The target was a phage gp6-like head-tail connector protein.

Target sequence: MAITLDEMKKYLRVDFTDDDALIEKLMSEAKNRCLDILRIEADKKATLDTSSISNFDMALMYCVAYTYEHREDCDYKSLNLTLRALLYADREARF

Starting nanobody, numbered sequentially rather than by an antibody scheme: QVKLEESGGGSVQAGGSLRLSCAASGHISNTLGTGWFRQVPGKEREGVARIIPSYGITWYADSVRDRFTISQDNAKNTVYLQMNSLKLEDTAIYYCTLLLILSIDNDEVEIVWGQGTQVTVSS

Computed backbone of the complex, before any changes:
């Protein structure tokens, strides 16, 4: 994973450590969610080099920020649509 | 309908600076983010910079990192691209884009493109 916990905390504006385990869990969940939207099969997720996916880190950061802020009231339909738009934006521009 | 209007393009000597602006008008209530692309005639478009204003998330192409800065004024529905230390290879038509959610229920999104503004860097 290209983005670190410390980098993610900077984007979330979190300067304490109490939520470190939560944020790491959200980062792992965000990676899986973005890979599912890209239609990466479950058995290929562990070996995929996401550095070749130019918008992946943006989508991951958005997903973590959204789920961290909306832990109890997450609108997953809106989240998934946003992630799909972010992950496919370069693809649409090239076509 | 959403419309984008770019401004701030022009000619500048290498090492100089320009600031591009992109003003959005129309119905923009479901904006996901904005970005800048550029295209040299006869070549493919390439992404330059993107911003998701909700969380201050930015992205830059490697060729412009540390020289270009994207920012957005949500109150004015305007995105800016500050271009510093310009090089000859930065010469291109620059397009702003806006990423919109058209319908959450129907899973519809749209990329809106501006008409482009020419940036020319000379030696």
């Amino acid at each position: 994973m290209a983005i670190t916990l410390d980098e993610m905390k900077k984007y979330l504006r979190v300067d304490f450590t109490d939520d470190d385990a939560l944020i790491e869990k959200l980062m792992s969940e965000a990676k899986n969610r973005c890979l599912d939207i890209l239609r990466i099969e479950a058995d290929k997720k562990a070996t995929l080099d996401t550095s070749s996916i130019s918008n992946f880190d943006m989508a991951l950061m958005y997903c973590v920020a959204y789920t961290y802020e909306h832990r109890e009231d997450c609108d997953y339909k809106s989240l998934n649509l946003t992630l799909r738009a972010l992950l496919y934006a370069d693809r649409e521009a090239r076509f | 309908q959403v419309k984008l209007e770019e401004s701030g393009g022009g000619s500048v000597q290498a090492g100089g600076s320009l600031r591009l602006s992109c003003a959005a008008s129309g119905h923009i209530s479901n904006t996901l983010g904005t970005g800048w692309f550029r295209q040299v005639p006869g070549k493919e478009r390439e992404g330059v910079a993107r911003i998701i204003p909700s969380y201050g998330i930015t992205w830059y192409a490697d060729s412009v990192r540390d020289r270009f800065t994207i920012s957005q004024d949500n109150a004015k529905n305007t995105v800016y691209l500050q271009m510093n230390s310009l090089k000859l290879e930065d010469t291109a038509i620059y397009y702003c884009t806006l990423l919109l959610i058209l319908s959450i229920d129907n899973d519809e999104v749209e990329i809106v493109w501006g008409q482009g503004t020419q940036v020319t860097v000379s030696s």

All structures and binding effects described here came from computation, not measurement.

## Candidate 1: D107L

D107L was predicted to make no real difference to binding. In CDR3, leucine exchanged a backbone hydrogen bond with target R84 for nonpolar contact with target L81. Elsewhere, binder I111 reached target A89, while binder F37 left target A93 and binder R50 lost its salt bridge to target D90. Gains and losses may have cancelled, and the starting design remained the parent.

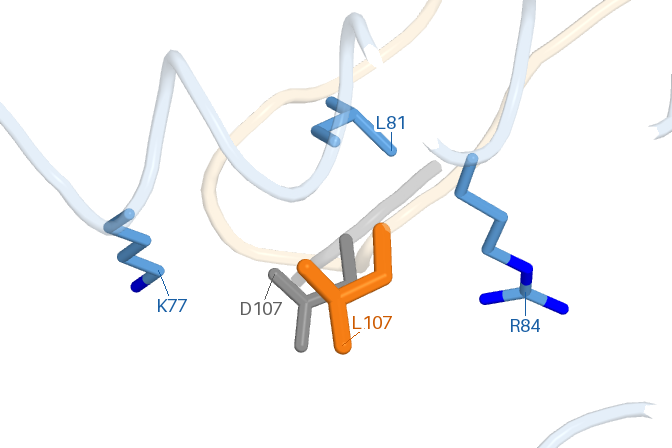
D107L near target K77, L81 and R84, with the old side chain gray, the new one orange and target residues blue. The close-ups each come from a single predicted structure, whose polar contacts are dashed; a bond that most other predictions lack is treated as absent in the text.

## Candidate 2: Y55D, I104L, I111W

Predicted binding after Y55D, I104L and I111W was worse than the parent's. In the parent, Y55 in CDR2 lay against target Y62, A65 and Y66 and hydrogen-bonded to E69. In CDR3, I104 met target K77 and I111 grazed A89 and E92. The variant could not be placed reliably. An aspartate near target E69 might have been repelled, but no single substitution could be blamed.

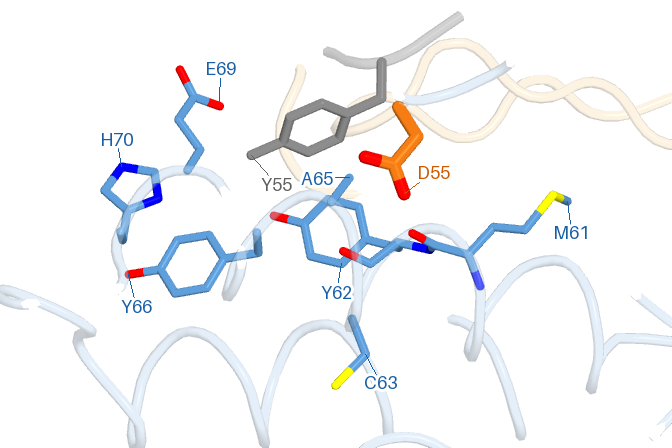
Y55D, laid onto the parent's pose, near target Y62, A65, Y66 and E69.

## Candidate 3: G33M

The G33M variant was expected to be far better able to bind the target. Glycine in CDR1 had made no stable contact, whereas methionine reached target M58 and L86, and binder L32 also gained L86. The flexible, nonpolar side chain probably filled vacant space on this hydrophobic patch, outweighing contacts lost by binder F37, I101 and D107. This candidate became the parent.

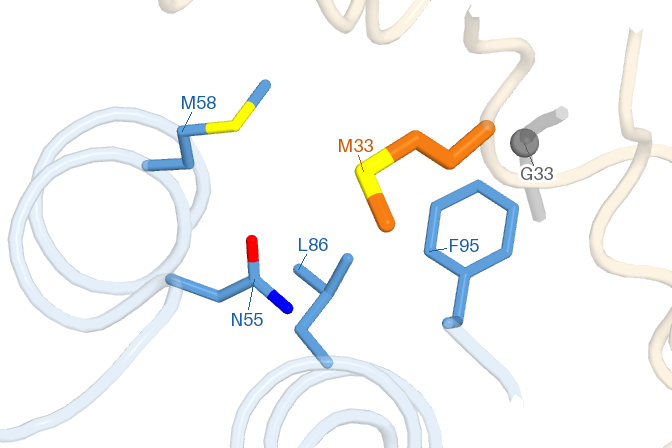
G33M beside target N55, M58 and L86.

## Candidate 4: R50I, Y55W, D107G

R50I, Y55W and D107G left the binder's modelled hold far looser than the parent's. R50 in CDR2 had hydrogen-bonded to target N55 and touched M58, while D107 in this parent touched target L81 and paired with R84. Neither isoleucine nor glycine could supply those polar side-chain interactions, and the tyrosine facing target E69 was also gone. With no dependable pose, the contributions could not be separated.

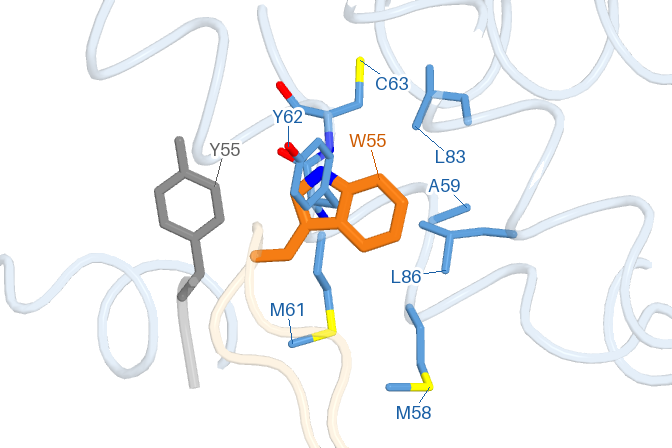
Y55W, superimposed on the parent's pose, near target M58, M61, Y62 and L86.

## Candidate 5: I57M

I57M gave what was computed to be a worse binder. The CDR2 isoleucine had rested against target M58, M61 and Y62. Methionine kept the last two and reached Y11, but both it and binder R50 lost target M58. A compact, branched side chain apparently fitted here better than a longer, flexible one.

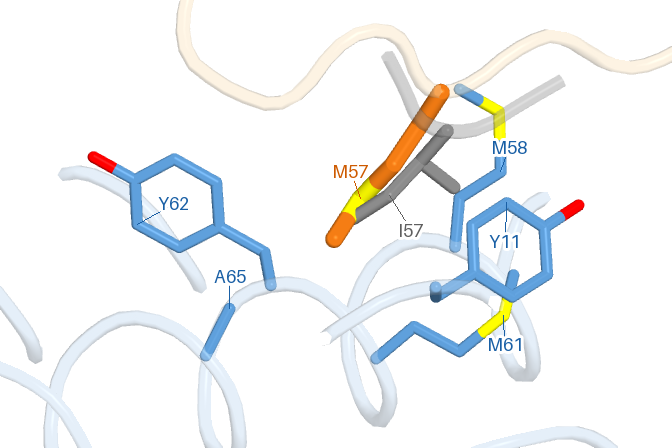
I57M among target Y11, M58, M61 and Y62.

## Candidate 6: I52V, Y55R, G56N

For I52V, Y55R and G56N, all in CDR2, the prediction was reduced binding. Valine retained target M58 and Y62 but fell short of L86. Arginine formed a salt bridge with target E69 but gave up Y66, and asparagine lost glycine's faint contact with target Y11. Binder F37 and W113 gained target A93. Lost nonpolar contact may have outweighed the gains, although the substitutions were not tested singly.

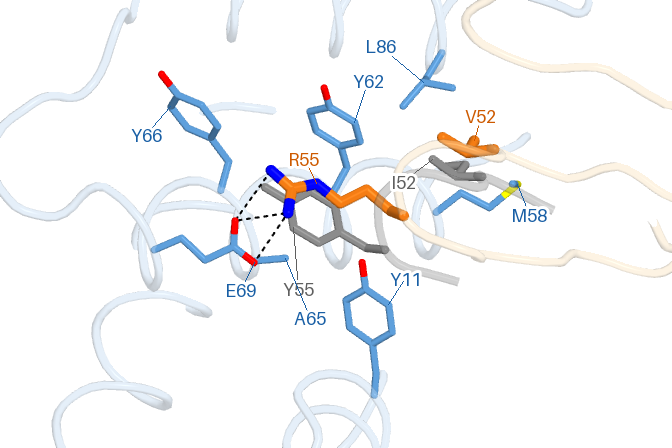
Y55R and I52V near target M58, Y62, Y66, E69 and L86.

## Candidate 7: L32W

L32W was predicted to impair binding severely. In CDR1, tryptophan kept leucine's contacts with target T82 and L86 and added Y62, while binder I101 and I111 gained target L81 and A93. These contacts did not explain the outcome, though the large ring may have crowded the site. The substitution was discarded.

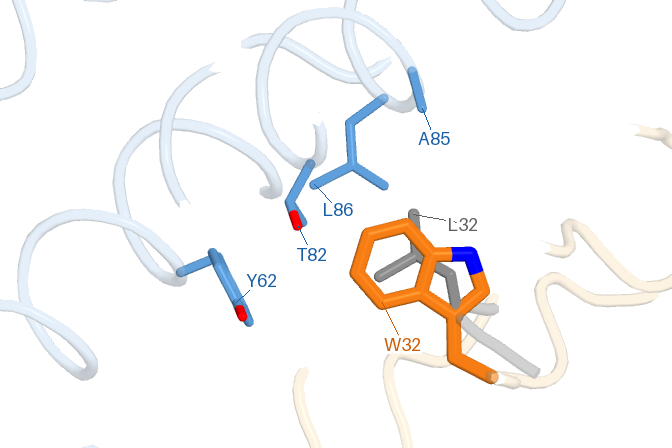
L32W against target Y62, T82 and L86.

## Candidate 8: D107E

Computed binding after D107E was on par with the parent's. Glutamate stayed against target L81 but lost the salt bridge to R84, while binder V109 gained target A85. As with leucine earlier, the position seemed tolerant, and the parent was retained.

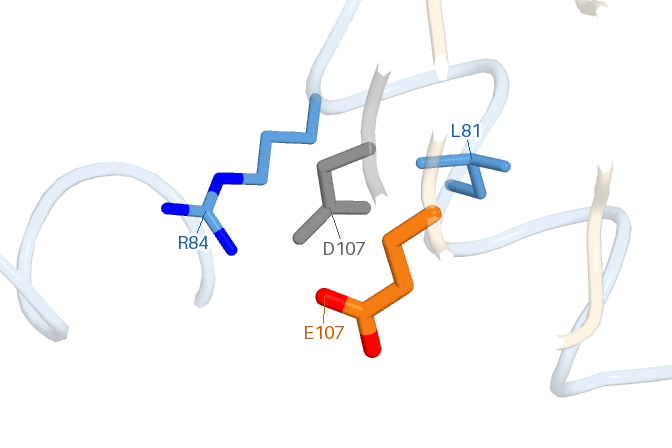
D107E beside target L81 and R84.

## Candidate 9: Y55W

The Y55W variant was expected to be less able to bind. Tryptophan preserved the contacts with target Y62, A65 and Y66 but not the hydrogen bond to E69, and binder I111 gained target A93. Tyrosine's smaller ring and hydroxyl probably suited this surface better, consistent with the earlier candidates that replaced it.

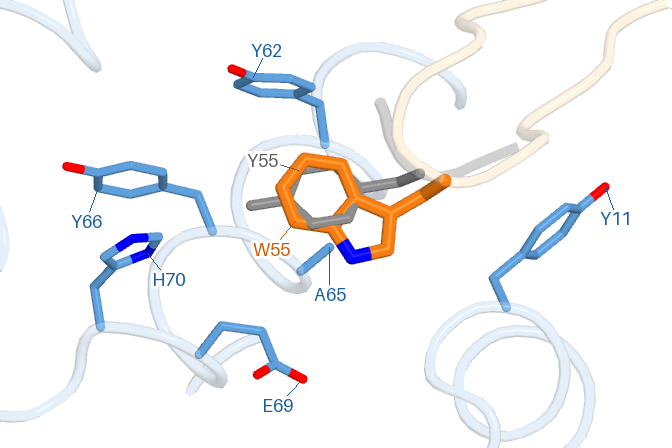
Y55W facing target Y62, A65, Y66 and E69.

## Candidate 10: G35L

G35L left the predicted hold on the target as it was. Neither residue at this CDR1 position engaged the target consistently, although binder W113 gained target A93. Unlike the methionine at binder position 33, the added side chain found no partner, and it was not kept.

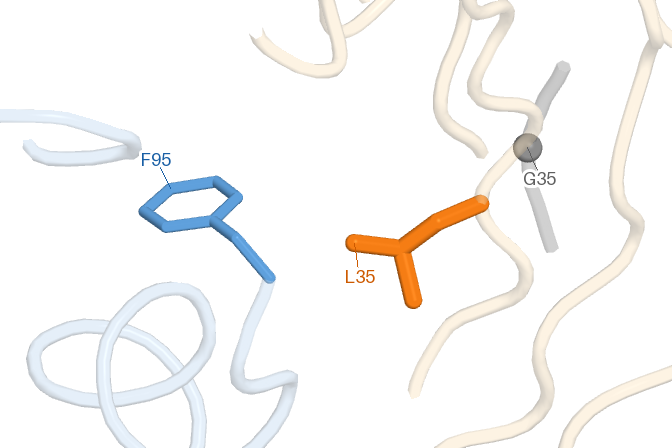
G35L with target F95.

## Candidate 11: D105E

D105E was modelled as a neutral change. The CDR3 aspartate had formed a salt bridge with target K77, which glutamate only brushed. That pairing therefore seemed to contribute little, perhaps because water competes for exposed charges. Aspartate was retained.

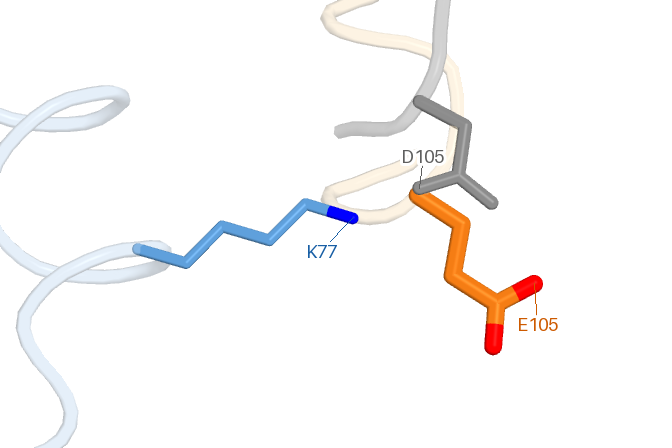
D105E near target K77.

## Candidate 12: S54A

For S54A, the prediction was essentially unchanged binding. The CDR2 serine had only skimmed target Y62, and alanine made no lasting contact. The hydroxyl appeared dispensable, and the parent stood.

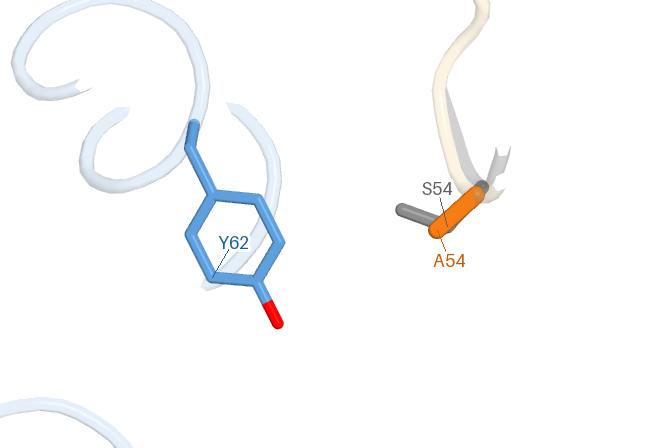
S54A near target Y62.

## Candidate 13: T97L

T97L was predicted to make little difference to binding. Threonine in CDR3 had no regular partner, and leucine just reached target A93. Binder V109 gained target L81 and A85, and binder W113 gained A93, but these additions brought no evident benefit and the substitution was dropped.

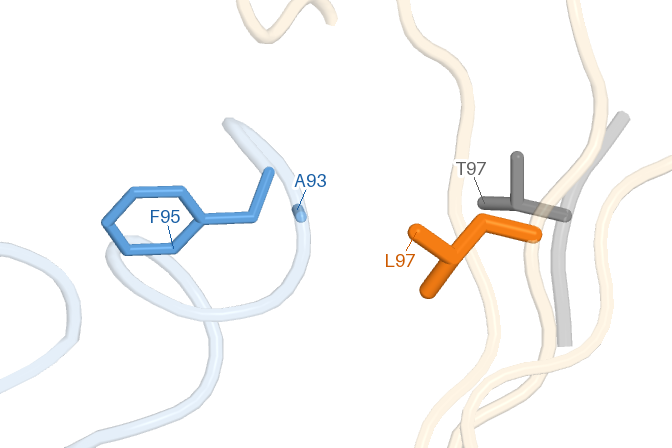
T97L near target A93 and F95.

## Candidate 14: L32V

Predicted binding after L32V was better than the parent's. Valine kept target T82 and L86, while binder M33, I101 and V109 gained target N55, L81 and A85, respectively. Together with the tryptophan result, this suggested a tight site where a smaller side chain let neighboring residues settle closer. This candidate became the parent.

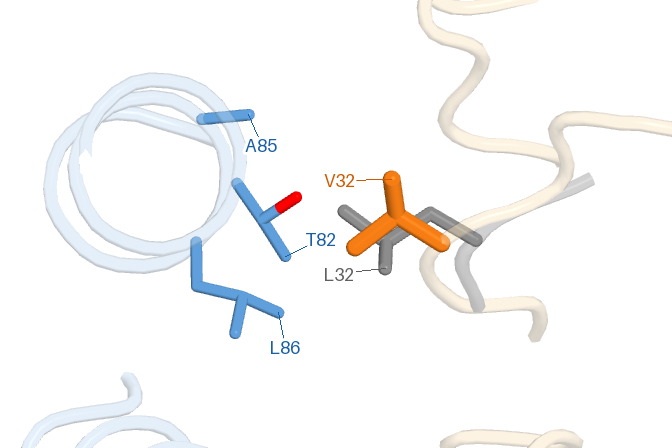
L32V against target T82, A85 and L86.

## Candidate 15: N30R, I104V, D107E

The variant with N30R, I104V and D107E was expected to be better able to bind. In CDR1, arginine replaced an unengaged asparagine, hydrogen-bonding to target Y62 and T82 and lying along T82. Valine kept target K77 and exchanged L81 for S78. Glutamate formed a salt bridge with target R84, which aspartate had scarcely reached in this parent, and binder F37 regained target A93.

Arginine's long reach offered a plausible explanation, especially as D107E alone had been neutral in an earlier parent, but its effect was not isolated. All three substitutions passed into the new parent.

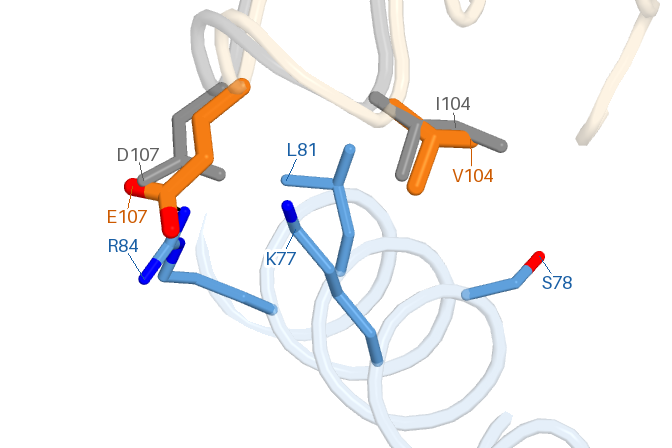
I104V and D107E near target K77, S78, L81 and R84.

## Candidate 16: I52N

I52N left the modelled hold looser than the parent's. Asparagine retained target M58 and Y62 but, like valine earlier, lost L86. Binder R50 and W59 also lost target M58, and binder F37 lost A93. A polar amide was probably a poor match for this hydrophobic patch, and isoleucine was kept.

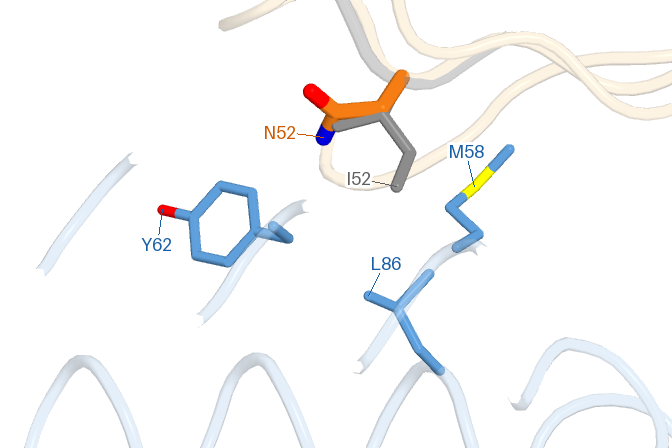
I52N among target M58, Y62 and L86.

## The final design

Candidate 15 was the best overall, carrying N30R, L32V, G33M, I104V and D107E. It had a confidently modelled interface and was predicted to bind far better than the starting design.

Final sequence: QVKLEESGGGSVQAGGSLRLSCAASGHISRTVMTGWFRQVPGKEREGVARIIPSYGITWYADSVRDRFTISQDNAKNTVYLQMNSLKLEDTAIYYCTLLLILSVDNEEVEIVWGQGTQVTVSS

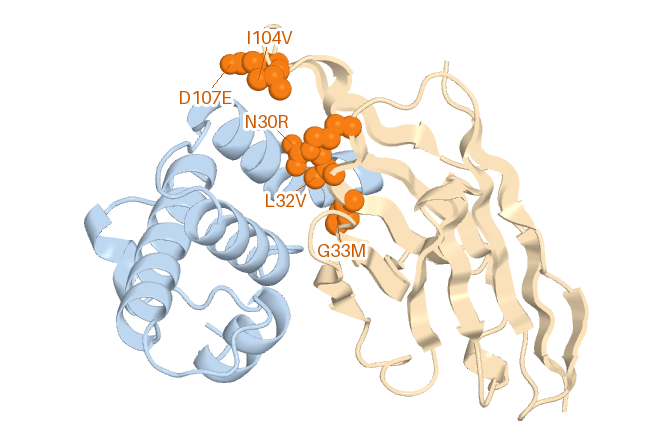
The final complex, with the target pale blue, the binder pale orange and side chains differing from the start as orange spheres.

The predictions favored close nonpolar coverage of target M58, Y62 and L86, with methionine at binder position 33, a small valine at 32 and isoleucines at 52 and 57. They preferred tyrosine at binder position 55, against target Y62, A65 and Y66, although its hydrogen bond to E69 was absent from the final model.

Around this core, binder R30 hydrogen-bonded to target Y62 and T82, and binder R50 engaged target S54, N55 and D90, though neither arginine was tested alone. Binder L99, I101 and V109 covered the target helix from L81 to L86, and framework F37 and W113 met target A93. The salt bridges from binder positions 105 and 107 appeared less important.

The predictions disfavored tryptophan at binder positions 32 and 55, methionine at 57 and a polar asparagine at 52. Added bulk was rewarded where it seemed to fill empty hydrophobic space, while extra contacts alone were no guarantee of better predicted binding.